Student: The target is a helix-turn-helix transcriptional regulator from Enterococcus.

Target sequence: MNSLKKARIEKGLSQKEAAKGIGISYSLLVKLENGLRGASDKNKVKIALFYDSTVQDIFFENSITNGEGVAR

Starting minibinder: MEKEQKSIQASTLEYTVKGHKELKKIAEELAKLMSSIKFTKEDKEELKKLIFKLVDIDPKEIEKIKELMEEIRKALLRILKRQQ

Predicted complex (target, then binder):
């Protein structure tokens, strides 16, 4: 959720502008950014594509590395 | 990170079809092809539009999904040929 709002802020977009570009409703984007609702897989992909990012980076769905997770 | 990072396009394509074993194999083949290509900004935008279209197809429409994935493959091959 925080990464979703951060991505929008980094692009300099309002929630309304971002929702239009992503292709989802303004109401849904607001709920997603505030953690009130989970995004469907379809919407996760649309959001990631719009922000030129990955689903993993926006929604923290990365595969677990084998036992490390060490900061680089 | 610096080692073997997939492109955004490859990662997103694989995520889009992750629930379909046959489609997953095709996506892996496309991702491998993508790794051998240096994309311009315009090429990335073209691929992004195709993946956007793929996401909107009803998951039950496997043949339509395959047709669009073939369109992606054709675009990748055209881009690769241009680099030669």
């Amino acid at each position: 959720m925080n990464s979703l709002k951060k991505a929008r802020i980094e692009k300099g977009l309002s929630q309304k502008e971002a929702a239009k570009g992503i292709g989802i409703s303004y109401s849904l984007l607001v709920k997603l950014e505030n953690g009130l609702r989970g995004a469907s897989d379809k919407n996760k992909v649309k959001i990631a594509l719009f922000y030129d990012s990955t689903v993993q980076d926006i929604f923290f769905e990365n595969s677990i590395t084998n036992g490390e997770g060490v900061a680089r | 990170m610096e080692k073997e990072q997939k492109s955004i396009q490859a990662s997103t394509l694989e995520y889009t079809v992750k629930g379909h074993k046959e489609l997953k194999k095709i996506a892996e083949e496309l991702a491998k092809l993508m790794s051998s290509i240096k994309f311009t900004k315009e090429d990335k935008e073209e691929l992004k539009k195709l993946i956007f279209k793929l996401v909107d197809i009803d998951p039950k429409e496997i043949e339509k999904i395959k047709e669009l994935m073939e369109e992606i493959r054709k675009a990748l091959l055209r881009i690769l040929k241009r680099q030669q």

All structures and binding effects here are computed rather than measured.

Quick sanity check on T16A with F52I: gain, loss, or wash?

Tutor: A predicted gain, so this mutant becomes the baseline. Both sites are helical. Binder position 16 only grazes target V45 either way. F52 rests against target K46 and L49, while the smaller isoleucine keeps just L49. Elsewhere, binder Y15 picks up target K44, and binder S11 loses its hydrogen bond to target Q56. Neither substitution can be credited alone.

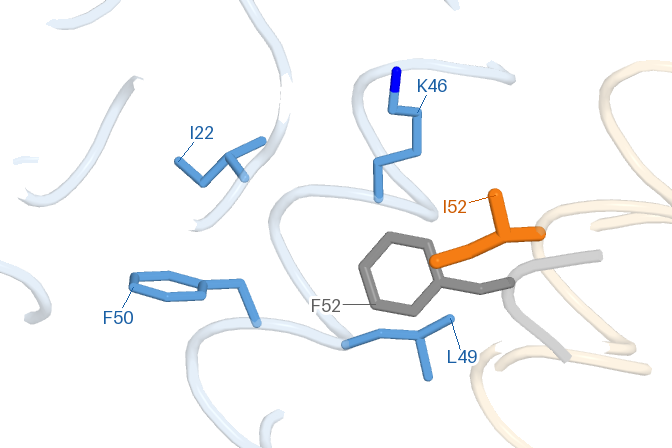
F52I, with the old side chain gray, the new one orange, and target I22, K46, L49 and F50 blue. Throughout, dashed lines are the polar contacts of just the one model drawn; some don't hold up in repeat predictions, and the text doesn't count them.

Student: Is binding to the target enhanced by M1E?

Tutor: No, predicted binding is essentially unaltered, and the baseline stays. Neither residue at this loop position makes lasting contact with the target.

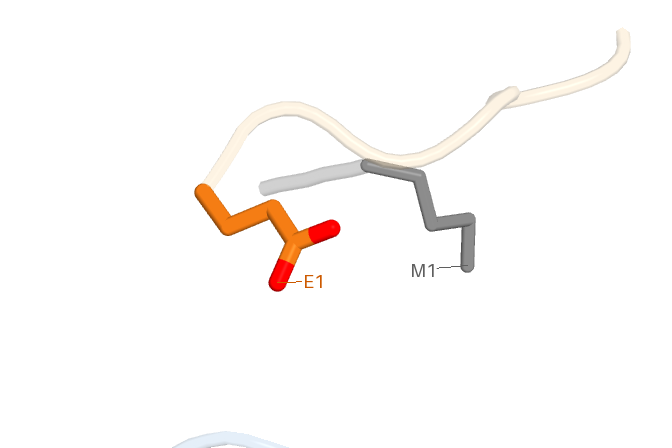
M1E, with the old binder laid onto the new pose and no target residue nearby.

Student: Does D56F confer improved recognition of the target?

Tutor: No, modelled recognition worsens. D56, in the binder's third helix, forms a salt bridge with target K42. Phenylalanine lies against that lysine but cannot pair with its charge, which probably explains the loss.

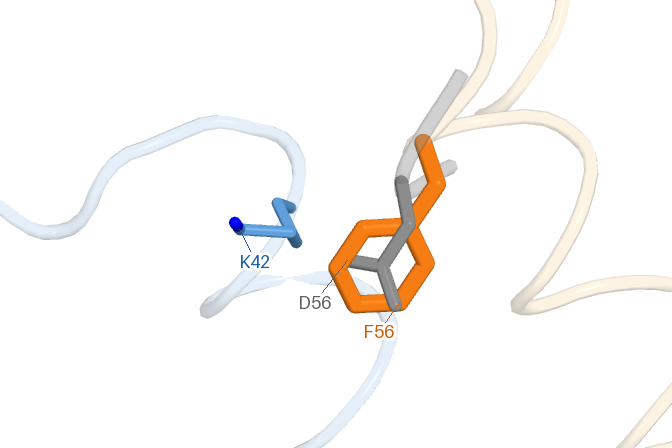
D56F beside target K42.

Student: What is the expected binding outcome of V55K?

Tutor: Probably greatly diminished binding. Binder V55, in the third helix, nestles against target K42 and V45. The mutant cannot be placed reliably, but I infer that a long, positive side chain suits neither the nonpolar valine nor the neighbouring lysine.

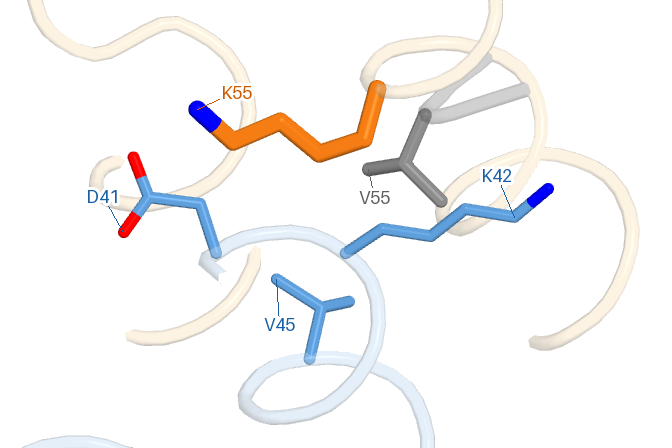
Binder V55K with target D41, K42 and V45.

Student: Would Y15P with V55D likely compromise the binder's hold?

Tutor: Yes, the predicted hold suffers severely, and no dependable pose emerges. Y15, in the binder's first helix, hydrogen-bonds to target D41 and presses against target D41, K44, V45 and V55. Proline removes that aromatic ring and may distort the helix, while aspartate puts a charge where binder V55 meets target V45. Either could be responsible.

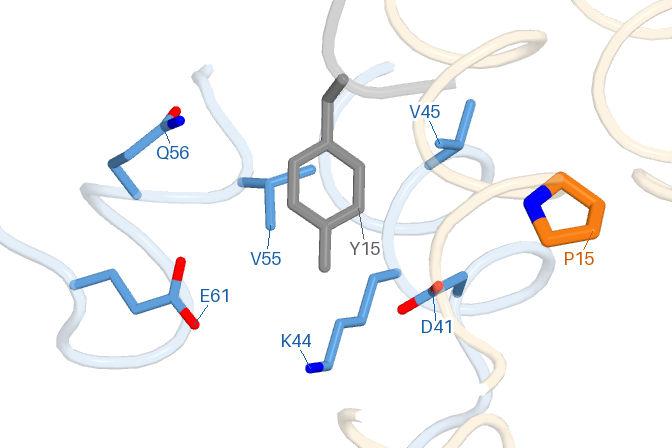
Y15P laid onto the earlier pose, with target D41, K44, V45 and V55.

Student: Can the mutant with Y15A and A16G out-bind the baseline?

Tutor: No, it is predicted to fall far short, and its placement is uncertain. Alanine is probably too small to cover the tyrosine's patch. Binder A16 only brushes target V45, but glycine could loosen the helix, so the blame cannot be divided.

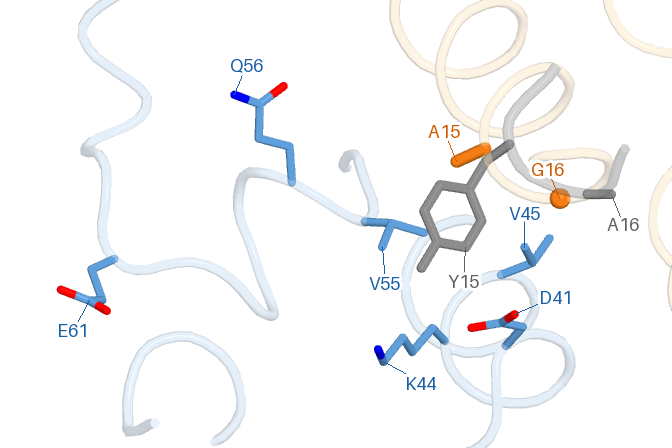
Y15A and A16G with target D41, K44, V45 and V55.

Student: Quick check on I8Y with Y15P: gain, loss, or wash?

Tutor: A predicted loss. I8, in the binder's first helix, sits against target loop residues D52 and S53, whereas tyrosine only skims target L49. Binder P15 touches target D41, K42 and V45 but offers no hydrogen bond. The binder shifts: its K48 gains target L49, but its T12 and V55 both leave target V45. That lost packing may contribute.

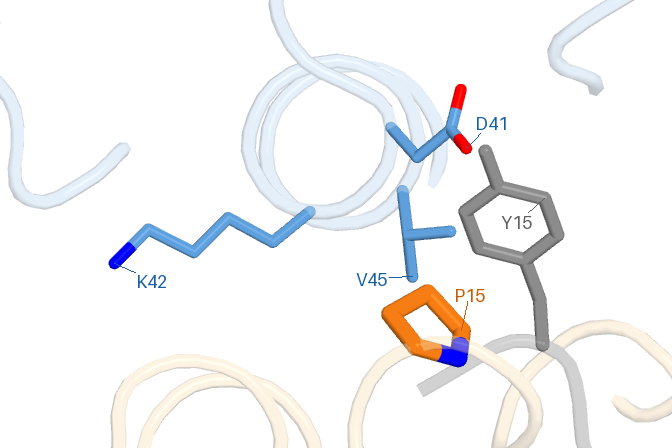
Y15P with target D41, K42 and V45, the old binder laid onto the new pose.

Student: Is binding enhanced by E2V?

Tutor: No, it is computed to be essentially unaltered, so the baseline stands. Charged or nonpolar, this loop residue has no stable partner on the target.

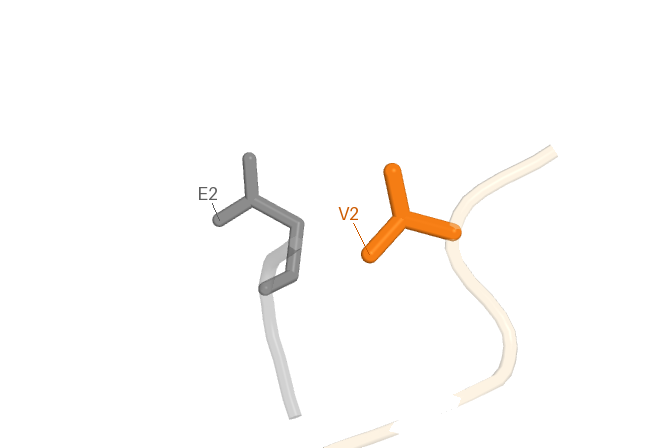
E2V, with the old binder laid onto the new pose and no target residue in range.

Student: Do I8P and G19K together improve recognition?

Tutor: Yes, predicted recognition improves, and both join the baseline. Proline keeps isoleucine's contacts with target D52 and S53. Binder G19, in a loop, has no regular partner, but lysine reaches target D41 to form a salt bridge, a plausible source of the gain. Binder K48 also settles against target L49.

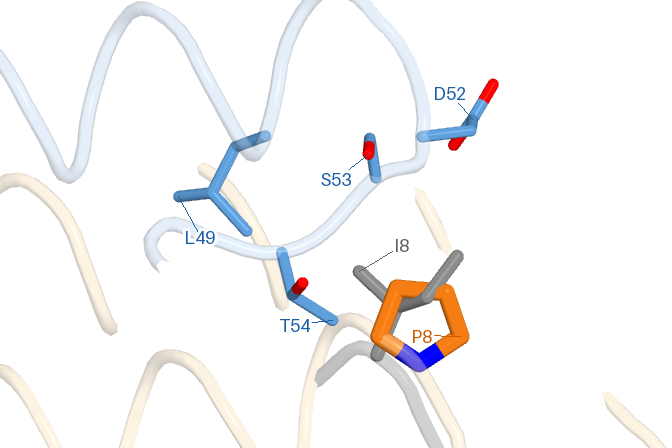
I8P with target L49, D52, S53 and T54.

Student: What outcome is expected for Y15Q?

Tutor: Probably diminished binding. Here the tyrosine hydrogen-bonds to target D41 and E61 and covers target D41, K44, V45 and V55. Glutamine retains only target V55. The binder moves, its S11 meeting target T54 and its T12 leaving target V45. A flexible amide apparently cannot replace the broad ring.

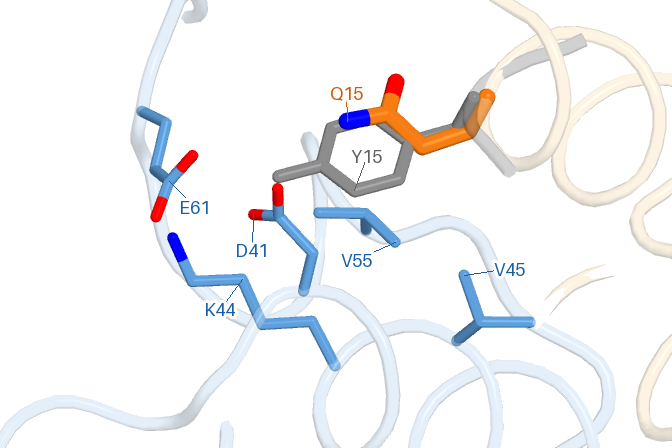
Y15Q with target D41, K44, V45, V55 and E61.

Student: Would D56E likely compromise the hold?

Tutor: Unlikely; the hold is predicted to tighten, and E56 enters the baseline. The contacts don't explain this: aspartate forms a salt bridge with target K42, while glutamate only grazes target K42 and K46. It does keep the negative charge, and its extra length may help near two lysines.

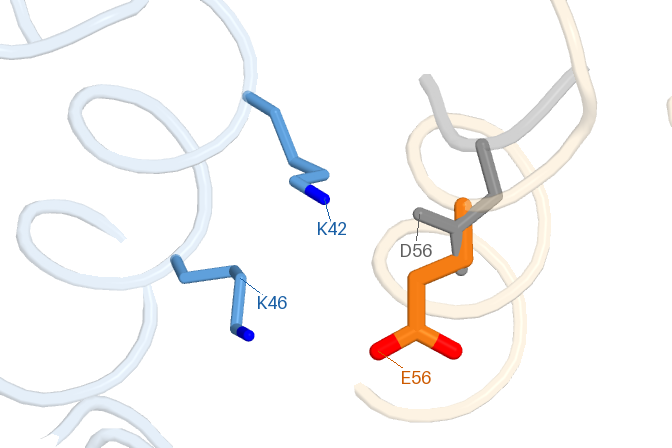
D56E with target K42 and K46.

Student: Can Y15E out-bind the baseline?

Tutor: No, it falls far short in the prediction, with no trustworthy pose. Tyrosine lies across target V45 and V55 and touches the acidic target residues D41 and E61. Glutamate would give up the ring and probably be repelled by those acids.

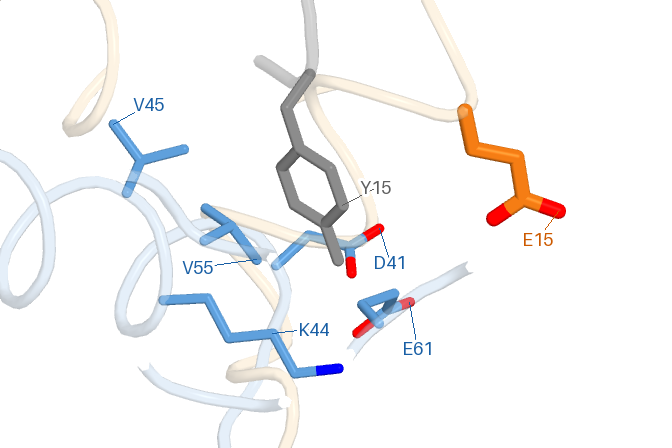
Y15E laid onto the earlier pose, with target D41, K44, V45, V55 and E61.

Student: Sanity check on P8I: gain, loss, or wash?

Tutor: A predicted wash, so P8 stays. Both residues lean on target D52 and S53. Since restoring isoleucine changes so little, G19K probably supplies the earlier paired gain.

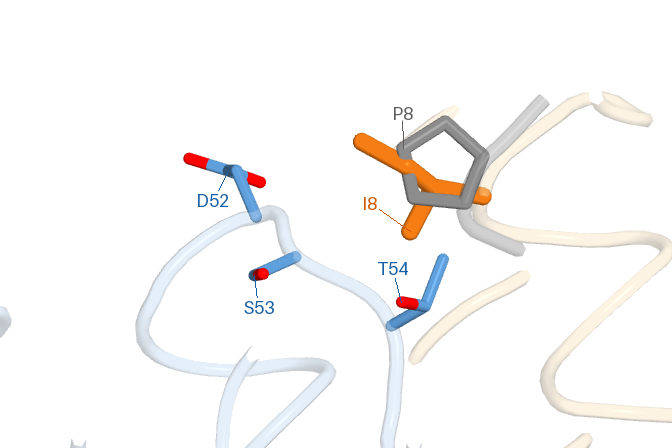
P8I with target D52, S53 and T54.

Student: Is binding enhanced by K18R?

Tutor: Yes, modelled binding is enhanced, making this the baseline. Both residues reach from a binder loop to form a salt bridge with target D41. Arginine's flat guanidinium group may pair better with the carboxylate, though the partner is unchanged.

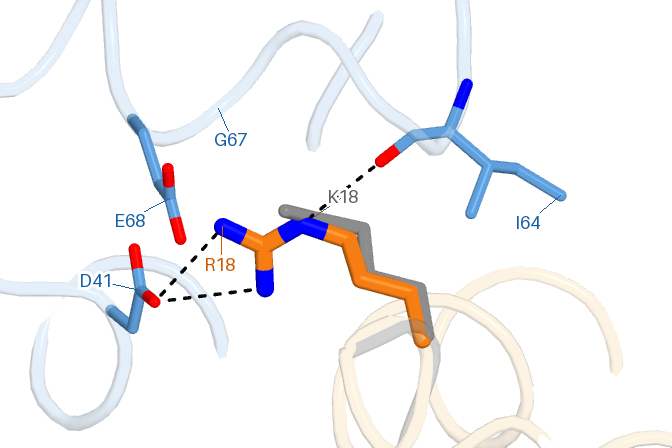
K18R with target D41, I64, G67 and E68, the old binder laid onto the new pose.

Student: Does A27G confer improved recognition?

Tutor: Yes, computed recognition improves, and G27 is carried forward. This site in the binder's second helix has no persistent target contact before or after, so the contacts offer no explanation.

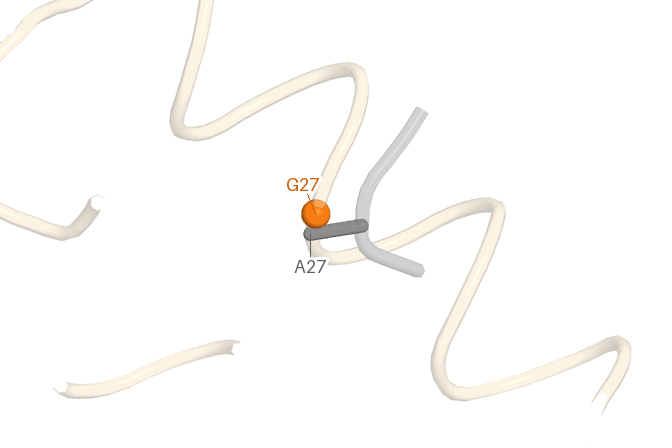
A27G, with no target residue close enough to draw.

Student: What is the expected outcome of Y15Q with P59E?

Tutor: Probably greatly diminished binding. Glutamine keeps target V45 and V55 but loses target K44, E61 and the hydrogen bond to D41. Binder T12 lets go of target V45 and the S53 backbone, and binder I52 loses target K46. Position 59, in a binder loop, engages nothing on the target steadily either way, so suspicion falls on Y15Q.

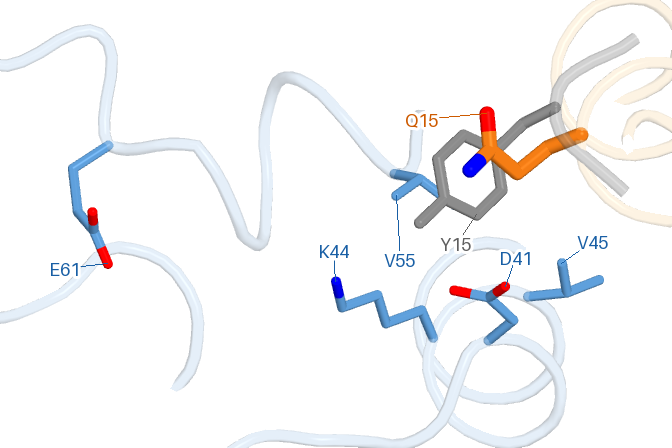
Y15Q in the double mutant, with target D41, K44, V45, V55 and E61.

Student: Would Y15Q alone likely compromise this baseline's hold?

Tutor: Yes, the predicted hold weakens sharply even without P59E. Of the tyrosine's partners, only target V55 remains. Binder T12 again loses target V45 and S53, and binder Q9 loses its hydrogen bond to target D52. The ring seems to help seat the whole first helix.

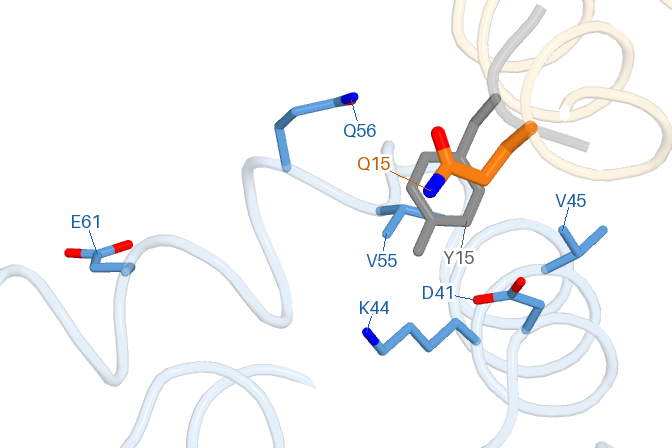
Y15Q with target D41, K44, V45, V55, Q56 and E61.

Student: Which design is best overall?

Tutor: The one combining I8P, T16A, K18R, G19K, A27G, F52I and D56E. It is predicted to bind far better than the start, with a confidently modelled interface.

Final sequence: MEKEQKSPQASTLEYAVRKHKELKKIGEELAKLMSSIKFTKEDKEELKKLIIKLVEIDPKEIEKIKELMEEIRKALLRILKRQQ

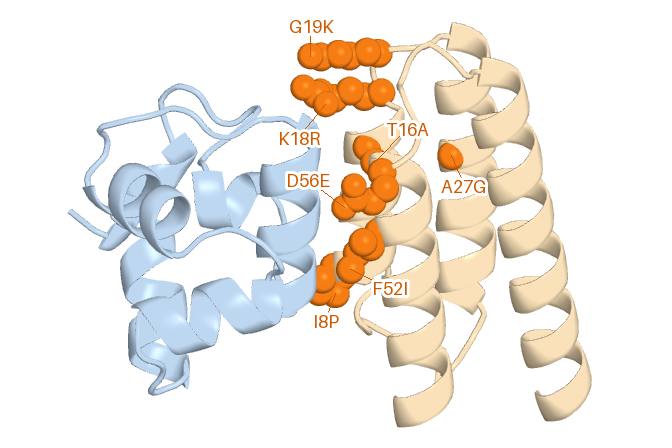
The final complex, with the target pale blue, the binder pale orange, and side chains that differ from the start as orange spheres.

Student: What does this target want from a binder?

Tutor: The predictions favor tyrosine at binder position 15, spanning target K44, V45, V55 and E61 and hydrogen-bonding to target D41. Alongside it, the uncharged, branched binder residues T12, I51, I52 and V55 cover the nonpolar patch formed by target V45 and L49.

Around that core, they favor complementary charges: binder R18 and K19 facing target D41, and binder E56 bridging target K42 and K46, as it does in the final model. Binder K48 also pairs with target D52, though no mutant tests it. Binder position 8 accepts proline or isoleucine, and glycine is preferred to alanine at 27 for unclear reasons.

They argue against replacing binder Y15, putting a charge at binder position 55, or trading the acid at binder position 56 for an aromatic ring.